# Antibody mutations at the surface of a Bacillales DUF4259 protein

The starting design is an antibody Fv modelled against a DUF4259 domain-containing protein from Bacillales. All structures and effects on binding described here come from computation, not experiment.

Target sequence: MGAWGIKAMESDEGLDLLGVIKELLPCETVDLSELMAKLRADDFLYDETVLGLAELYLEFQENGGWDYDYEEEERSLKQVRAFTADRAALEALLQHLKDIWNDIEEGSGERDLVELWQESSSWDEWRAHVQQLMEKLDARLVQER

Starting design: VH: EVQLVESGGGLVQPGGSLRLSCAASGFSISVGSMHWVRQAPGKGLEWVASIRTYSRVTSYADSVKGRFTISADTSKNTAYLQMNSLRAEDTAVYYCARYHRRALDYWGQGTLVTVSS VL: DIQMTQSPSSLSASVGDRVTITCRASQSIKLLLAWYQQKPGKAPKLLIYSARSLQSGVPSRFSGSRSGTDFTLTISSLQPEDFATYYCQQDESFPLTFGQGTKVEIK

This is the structural model for those sequences.
């Protein structure tokens, strides 16, 4: 129910983030701080969606866009031309990933998301993915220094 | 405040049709998924159908597959259940519910569907 | 389909009692189980999600736990307003399935 791969964007919860972004159209710029505030206000900012935000942000920086549109083009994600983030927003995102990672390393599974993946045959791949997201975000923060 | 209000229930003969509506307020149905769950008189809860509105993926219980269609109109912030070829065993209170954080966290008050000659 | 078997089907208890209700899944559902409370004539209300996580606004006397495919809802000190029917529901795979319910009656 809801996931077909180890990435957060390979899940229903991850794809829901795209619905939130489409509600911002025709605004051509998505700002991470503003998006996180909107998600928090809707009670939609939690471990799964935070991983999805990291994936969406990094994918946009790497590729200049996303390839997630479903059939209809009236509210195409291609209208988004920039995904901006100030340093504080990136640090907040990275800190949340670190909090998830601390639960991974402690092995306690106190976070529901971590416990779910611990019981999966894809546990090693998933934890490597979380680590990679943290490394990419950290590298980006260092570059902006 | 999150609120769901069902409507469209009533008395219908076997083989008939009804369309149920679920009007949402306090959140946008354009994210997440909406579900229908029914409860026959004096019985337990039975999941009926779901729609994940962004991807438009739908799922149905075997007992209603081919007869019921779930849909959503994001411009009206409303989900629907089109029920065709109704049978006596479809008699139930029909609830709509929002799926959020891996559970049905808000439910409407329900609307009664009675299928009887 | 994943079958959810609840026990007991009904119970009677006094105010202040510790009440436990169990639910068994026919196969692994990990922690993907929710508990609902339903009072007569009312819609179900979410109590617990992900087997053990308390929904906002739900009193702390409610708790959930898991051992393999066995899940338990506990009410630590039964109150008069807890007189209701309780359902578990699995969220691992479609079709979503509920247990048959446990009616809690106050003596």
């Amino acid at each position: 129910m809801g996931a077909w791969g180890i990435k957060a964007m390979e899940s229903d919860e991850g794809l829901d983030l795209l619905g939130v972004i489409k509600e911002l159209l025709p605004c051509e710029t998505v700002d991470l701080s503003e998006l996180m505030a909107k998600l928090r206000a809707d009670d939609f900012l939690y471990d799964e969606t935070v991983l999805g935000l990291a994936e969406l942000y990094l994918e946009f920086q790497e590729n200049g866009g996303w390839d997630y549109d479903y059939e209809e083009e009236e509210r195409s994600l291609k209208q988004v031309r920039a995904f901006t983030a100030d340093r504080a927003a990136l640090e907040a995102l990275l800190q949340h990933l670190k909090d998830i990672w601390n639960d991974i390393e402690e092995g306690s599974g106190e976070r529901d998301l971590v416990e779910l993946w611990q019981e999966s045959s894809s546990w090693d791949e998933w934890r490597a993915h979380v680590q990679q997201l943290m490394e990419k975000l950290d590298a980006r923060l260092v570059q902006e220094r | 405040e999150v609120q769901l209000v069902e409507s469209g229930g009533g008395l219908v003969q076997p083989g008939g049709s009804l369309r149920l509506s679920c009007a949402a307020s306090g959140f946008s149905i354009s994210v997440g998924s909406m579900h229908w769950v029914r409860q026959a008189p004096g019985k337990g809860l039975e999941w009926v159908a779901s729609i994940r509105t962004y991807s438009r993926v739908t799922s149905y219980a075997d007992s209603v597959k081919g007869r019921f269609t779930i849909s959503a109109d994001t411009s009206k912030n409303t989900a629907y259940l089109q029920m065709n070829s109704l049978r006596a065993e479809d008699t139930a209170v029909y609830y709509c519910a929002r799926y959020h954080r891996r559970a049905l966290d808000y439910w409407g008050q329900g609307t009664l569907v009675t299928v009887s000659s | 389909d994943i079958q959810m078997t609840q026990s007991p089907s009904s119970l009677s208890a006094s105010v202040g009692d510790r009440v436990t209700i169990t639910c068994r899944a026919s196969q692994s559902i990990k922690l993907l189980l929710a508990w609902y409370q339903q009072k007569p004539g009312k819609a179900p209300k979410l109590l617990i999600y992900s087997a053990r996580s308390l929904q906002s606004g739900v009193p702390s006397r409610f708790s959930g736990s898991r051992s393999g495919t066995d899940f338990t809802l506990t009410i630590s000190s039964l109150q008069p307003e807890d007189f209701a029917t309780y359902y578990c529901q699995q969220d691992e795979s479609f079709p979503l399935t509920f247990g048959q319910g446990t009616k809690v009656e106050i003596k």

Numbering is sequential along each chain. Antibody residues are labelled heavy or light; all others belong to the target.

Heavy CDR-H1 and CDR-H2 lie along the helix carrying Asp12, Asp16 and Glu23, while CDR-H3 reaches Asp43, Tyr46 and Glu48. The light chain covers Asp112, Glu115, Leu116 and Glu119, and its CDR-L3 meets Met1. Each variant is made from, and compared with, the best design so far, called the template.

## 1. Light 94

Proline in place of light Phe94 leaves predicted affinity about the same, and the template stays. This CDR-L3 ring rests against Met1, whereas proline makes no lasting contact, so the packing appears dispensable.

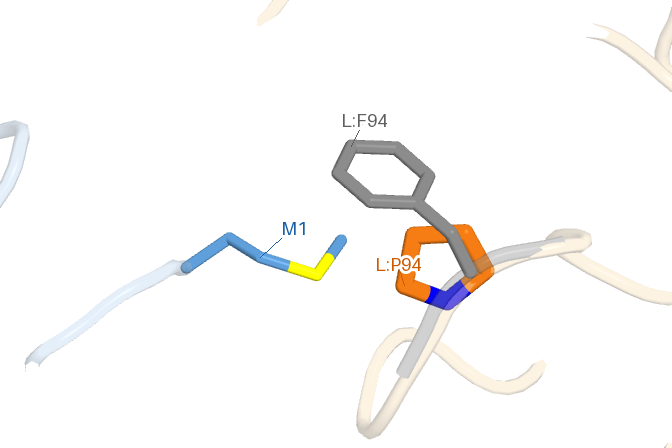
Proline in place of light Phe94 near Met1, with the old side chain gray, the new one orange and target residues blue. Throughout, dashed lines are the polar contacts of just the one model drawn; the discussion ignores those that don't recur across predictions.

## 2. Heavy 32 and 102, light 93

With arginine in place of heavy Gly32, histidine in place of heavy Arg102 and phenylalanine in place of light Ser93, the variant ranks level with the template, which remains. In CDR-H1, a backbone hydrogen bond to Asp16 gives way to packing against Phe44. The CDR-H3 histidine loses Leu116 but hydrogen-bonds to Glu48, perhaps compensating for the former salt bridge. Neither residue at light 93 engages the target.

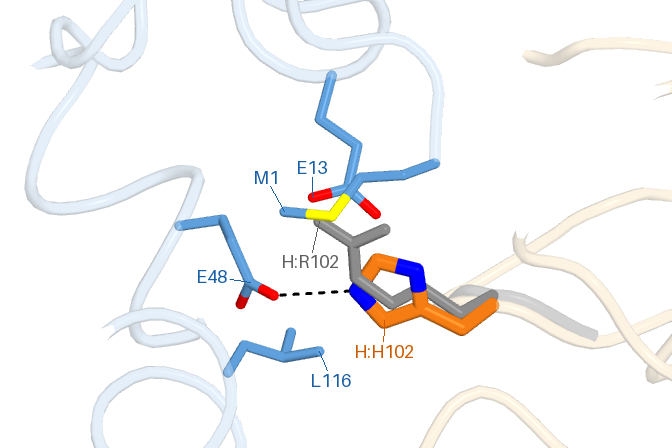
Histidine in place of heavy Arg102, with Met1, Glu13, Glu48 and Leu116.

## 3. Heavy 30, light 52

Lysine in place of heavy Ser30 and serine in place of light Arg52 leave predicted binding essentially unchanged and are not kept. The lysine lies against Glu23 without serine's hydrogen bond. CDR-L2 loses salt bridges to Asp112 and Glu115 and a hydrogen bond to the Gly109 backbone. Heavy Tyr54 gains a hydrogen bond to Lys22, possibly offsetting these losses.

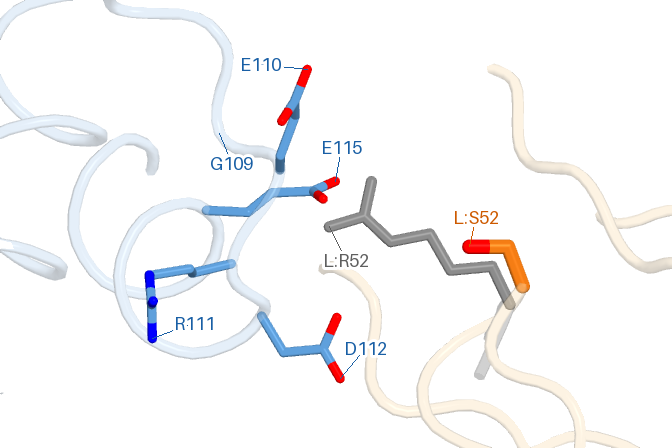
Serine in place of light Arg52, with Gly109, Asp112 and Glu115.

## 4. Heavy 33 and 57

Glycine in place of heavy Ser33, with arginine in place of heavy Val57, is predicted to boost binding, giving a new template. Neither original residue holds a target contact, nor does the glycine. The long, positive arginine reaches from CDR-H2 to lie against Trp4 and form a salt bridge with Asp12. This is a plausible explanation, although glycine could contribute through loop shape.

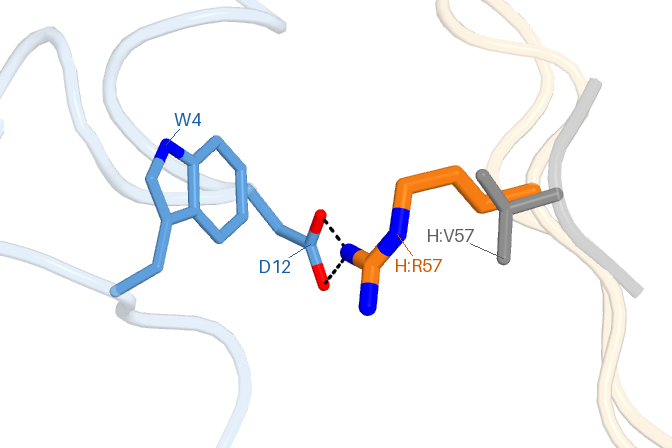
Arginine in place of heavy Val57, with Trp4 and Asp12.

## 5. Light 50, 53 and 93

A variant with glutamine in place of light Ser50, isoleucine in place of light Ser53 and glycine in place of light Ser93 ranks lower and is set aside. Both CDR-L2 serines hydrogen-bond to Asp112, while their replacements only press against it, probably leaving the carboxylate short of polar partners. Light 93 grazes Met1 either way.

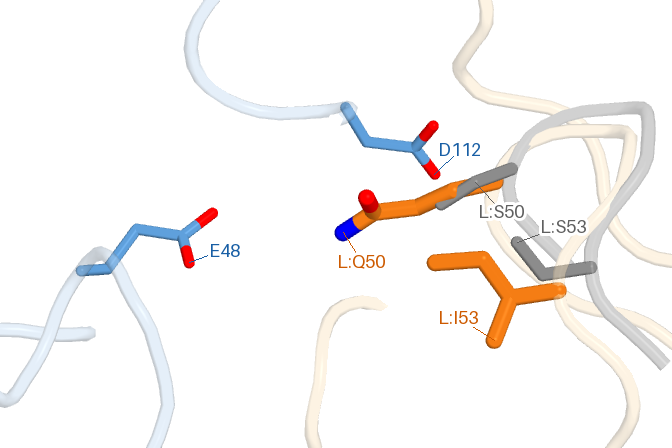
Glutamine and isoleucine in place of light Ser50 and Ser53, with Glu48 and Asp112.

## 6. Heavy 54, 57 and 102

Asparagine in place of heavy Tyr54, histidine in place of heavy Arg57 and alanine in place of heavy Arg102 lower predicted affinity, so the template stands. The CDR-H2 tyrosine covers Leu15, Leu18, Gly19 and Lys22; the smaller asparagine offers only a hydrogen bond to the Leu15 backbone. The arginines' salt bridges to Asp12, Glu13 and Glu48 also vanish. Any of these losses could matter.

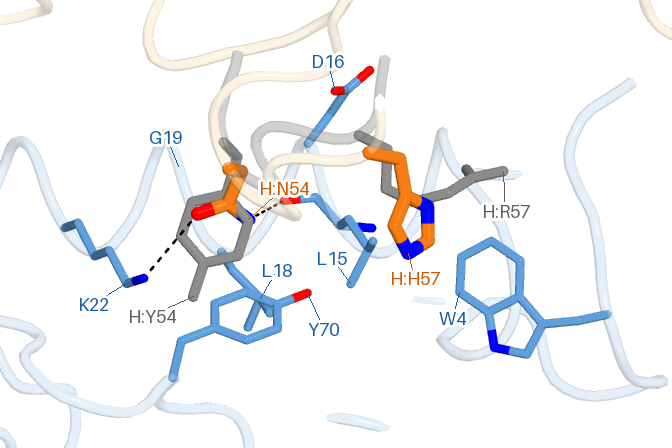
Asparagine and histidine in place of heavy Tyr54 and Arg57, with Trp4, Leu15, Leu18, Gly19 and Lys22.

## 7. Heavy 31 and 55, light 53

With alanine in place of heavy Val31, threonine in place of heavy Ser55 and arginine in place of light Ser53, the variant is expected to be a stronger binder and becomes the template. Alanine exchanges Val20 for contacts with Asp16, Gly19 and Phe44. Threonine, a methyl group larger than serine, keeps Tyr70 and adds Leu15. Arginine turns a hydrogen bond with Asp112 into a salt bridge and also bonds to the Glu110 backbone. Closer fit and complementary charge may both help.

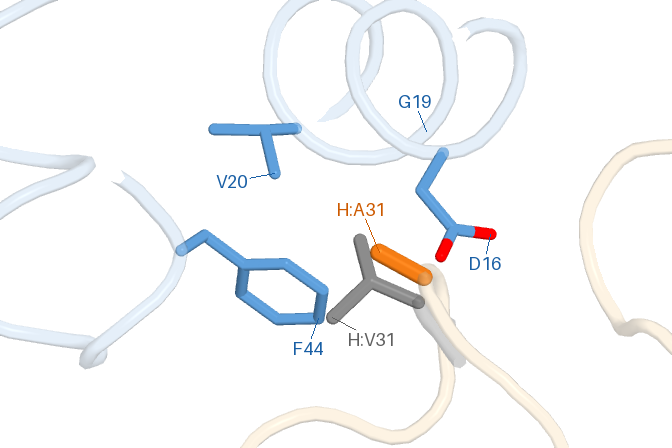
Alanine in place of heavy Val31, with Asp16, Gly19, Val20 and Phe44.

## 8. Heavy 101, light 32

Tyrosine in place of heavy Arg101 and serine in place of light Leu32 are predicted to diminish binding and are dropped. Tyrosine preserves CDR-H3 packing against Tyr46 but, being neutral, cannot form the salt bridge with Asp43. In CDR-L1, the small, polar serine gives up leucine's hydrophobic contact with Leu116.

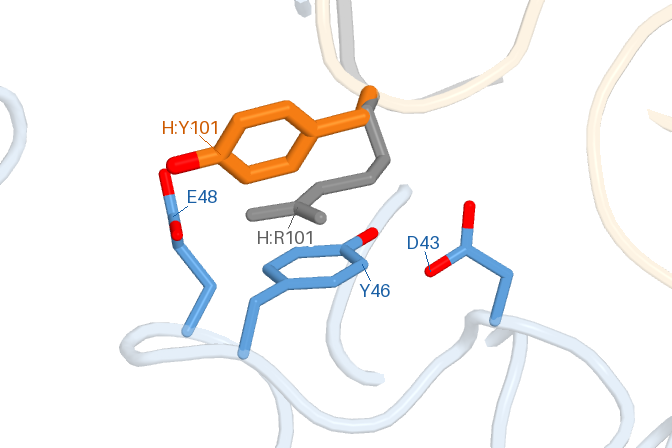
Tyrosine in place of heavy Arg101, with Asp43, Tyr46 and Glu48.

## 9. Heavy 32 and 101

Predicted affinity is lower with serine in place of heavy Gly32 and phenylalanine in place of heavy Arg101, and neither is retained. Serine scarcely reaches Asp16, losing glycine's backbone hydrogen bond. Phenylalanine, like tyrosine, keeps Tyr46 and loses Asp43. The shared result suggests that charge matters at heavy 101, though neither variant isolates it.

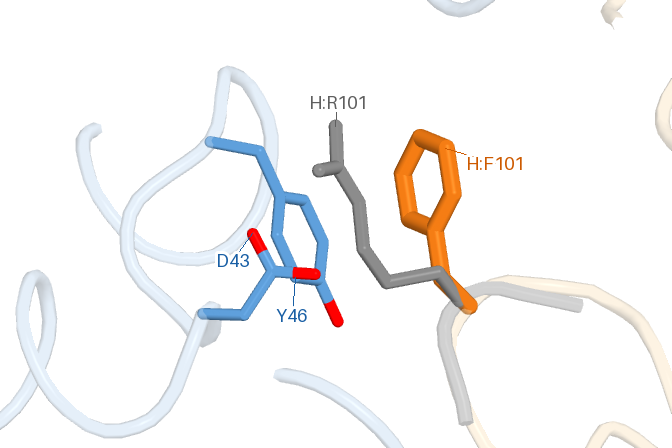
Phenylalanine in place of heavy Arg101, with Asp43 and Tyr46.

## 10. Heavy 28, 32 and 57

Methionine in place of heavy Ser28, tyrosine in place of heavy Gly32 and leucine in place of heavy Arg57 yield a variant that ranks lower, leaving the template intact. Methionine touches Glu23 and tyrosine touches Phe44, but CDR-H1 loses its hydrogen bonds to Glu23 and Asp16. Leucine loses the Asp12 salt bridge, although heavy Arg52 gains one. Nonpolar packing seems a poor substitute along this acidic helix.

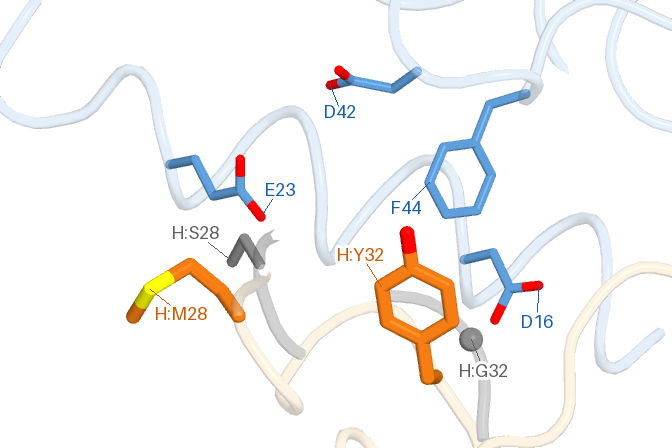
Tyrosine and methionine in place of heavy Gly32 and Ser28, with Asp16, Glu23, Asp42 and Phe44.

## 11. Light 52

Lysine in place of light Arg52 makes no clear difference to predicted affinity, so arginine stays. Lysine retains the charge but only brushes Glu115, losing the salt bridges to it and Asp112. Together with the earlier serine, this suggests that these bridges add little.

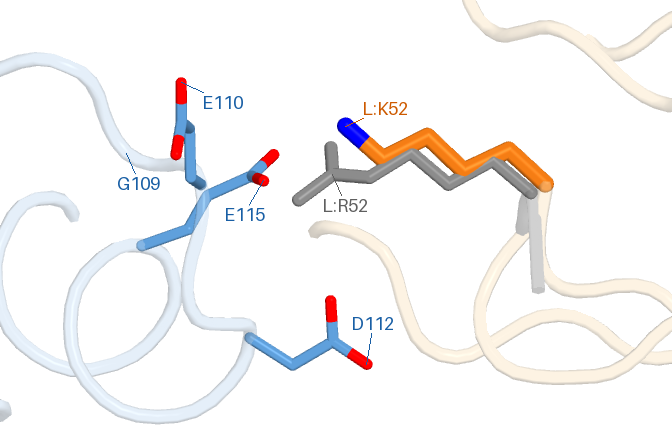
Lysine in place of light Arg52, with Gly109, Glu110, Asp112 and Glu115.

## 12. Heavy 100

Asparagine in place of heavy His100 is predicted to boost binding and enters the template. The CDR-H3 histidine hydrogen-bonds to the Asp43 backbone and lies against Asp43 and Phe44. Asparagine sheds that packing, keeps the bond and adds another to Tyr46. CDR-H1 contacts also shift, with heavy Phe27 meeting Asp42. The gain belongs to this single mutation, probably because a compact amide suits these polar partners.

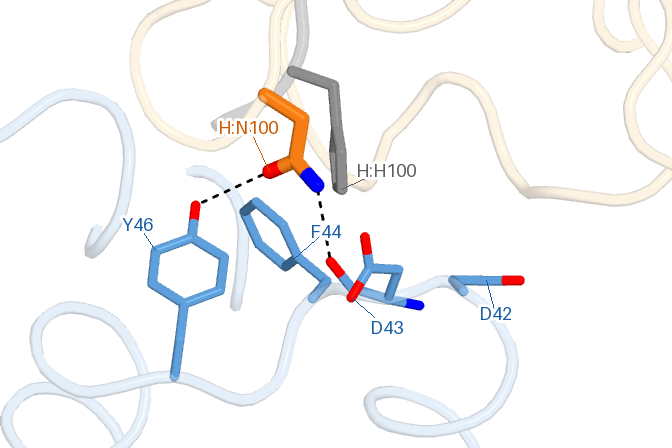
Asparagine in place of heavy His100, with Asp42, Asp43, Phe44 and Tyr46.

## 13. Heavy 54 and 102, light 50

With arginine in place of heavy Tyr54, serine in place of heavy Arg102 and tyrosine in place of light Ser50, the variant is expected to be a much weaker binder and is discarded. The new arginine loses tyrosine's contacts with Leu18, Tyr70, Leu77 and the Tyr68 backbone, and brings positive charge close to Lys22, where repulsion is likely. Light 50 loses its Asp112 hydrogen bond, while heavy 102 gives up only glancing contacts.

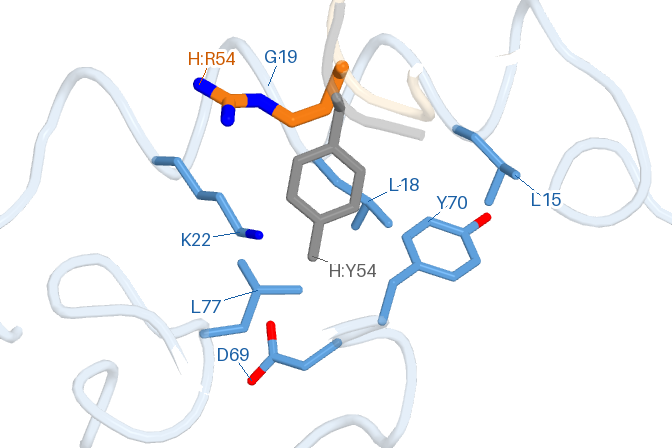
Arginine in place of heavy Tyr54, with Leu18, Gly19, Lys22, Tyr70 and Leu77.

## 14. Heavy 57, light 31 and 94

Valine in place of heavy Arg57, isoleucine in place of light Leu31 and tyrosine in place of light Phe94 make predicted affinity far lower, and the template holds. Isoleucine still meets Asp112, Glu115 and Leu116, and tyrosine still meets Met1. Valine loses the Asp12 salt bridge, making it the likeliest cause, though CDR-H1 contacts also rearrange.

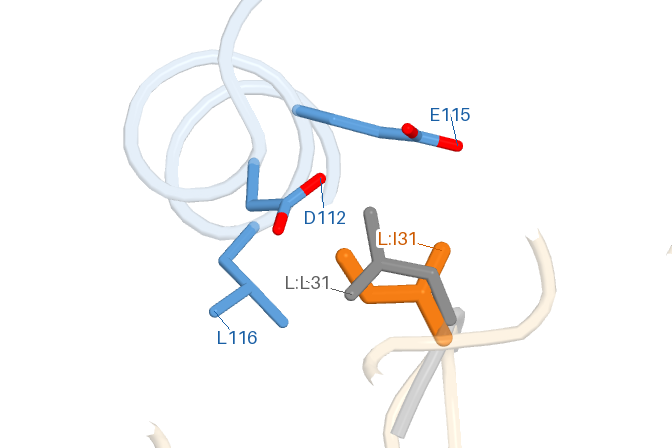
Isoleucine in place of light Leu31, with Asp112, Glu115 and Leu116.

## 15. Heavy 99, light 32

A variant carrying valine in place of heavy Tyr99 and valine in place of light Leu32 ranks lower and is not adopted. Heavy 99, in CDR-H3, only skims the target either way, but heavy Asn100 loses its bond to Tyr46. At light 32, valine hardly reaches Leu116, suggesting, as serine did, that leucine's length is useful.

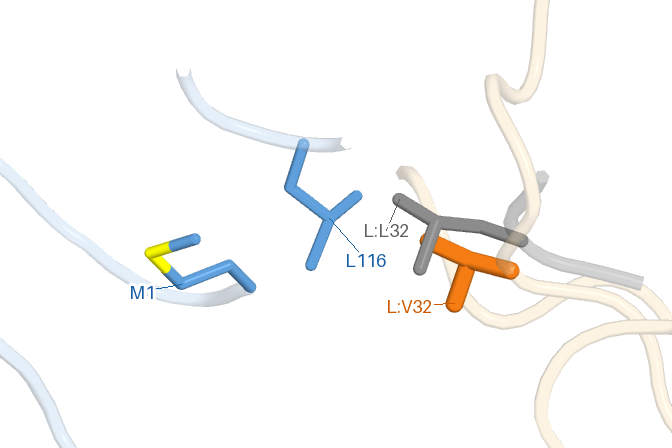
Valine in place of light Leu32, with Met1 and Leu116.

## 16. Heavy 102, light 31

Tyrosine in place of heavy Arg102 and isoleucine in place of light Leu31 leave the ranking about even, and the template is unchanged. Where arginine makes only faint contacts, tyrosine hydrogen-bonds to Glu48 and lies against Asp112 and Leu116. Isoleucine keeps leucine's partners. The contacts do not explain why no gain follows.

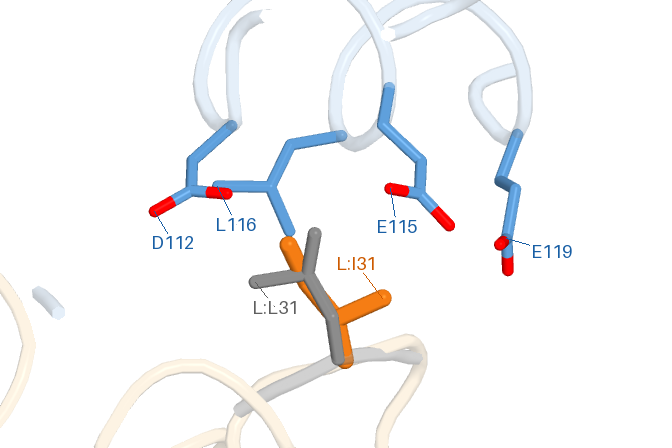
Isoleucine in place of light Leu31, with Asp112, Glu115, Leu116 and Glu119.

## The final design and what the target favors

The best design is variant 12, which ranks far higher than the start and has a confidently predicted interface. It carries the mutations to heavy Ala31, Gly33, Thr55, Arg57 and Asn100, and light Arg53.

Final design: VH: EVQLVESGGGLVQPGGSLRLSCAASGFSISAGGMHWVRQAPGKGLEWVASIRTYTRRTSYADSVKGRFTISADTSKNTAYLQMNSLRAEDTAVYYCARYNRRALDYWGQGTLVTVSS VL: DIQMTQSPSSLSASVGDRVTITCRASQSIKLLLAWYQQKPGKAPKLLIYSARRLQSGVPSRFSGSRSGTDFTLTISSLQPEDFATYYCQQDESFPLTFGQGTKVEIK

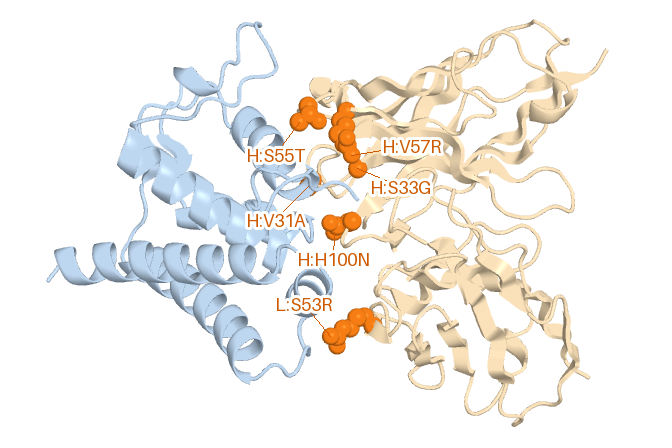
The final complex, with the target pale blue, the antibody pale orange and side chains that differ from the start as orange spheres.

The predictions favor positive charge at particular acidic sites: heavy Arg57 at Asp12, heavy Arg101 at Asp43 and light Arg53 at Asp112. They also favor small hydrogen-bonding residues, with heavy Asn100 between Asp43 and Tyr46, heavy Ser28 at Glu23 and light Ser50 at Asp112. Nonpolar surfaces appear to want an aromatic ring at heavy 54, against Leu18 and Tyr70, and leucine at light 32, against Leu116. Only the asparagine's benefit is isolated; the other preferences are inferred from combined mutations.

Light 52 and 94 tolerate the substitutions tried, and heavy 102 appears to accept histidine or tyrosine. The predictions argue against placing positive charge beside Lys22, shortening the side chain at light 32, or trading the polar bonds to Asp12, Asp43 and Asp112 for packing alone.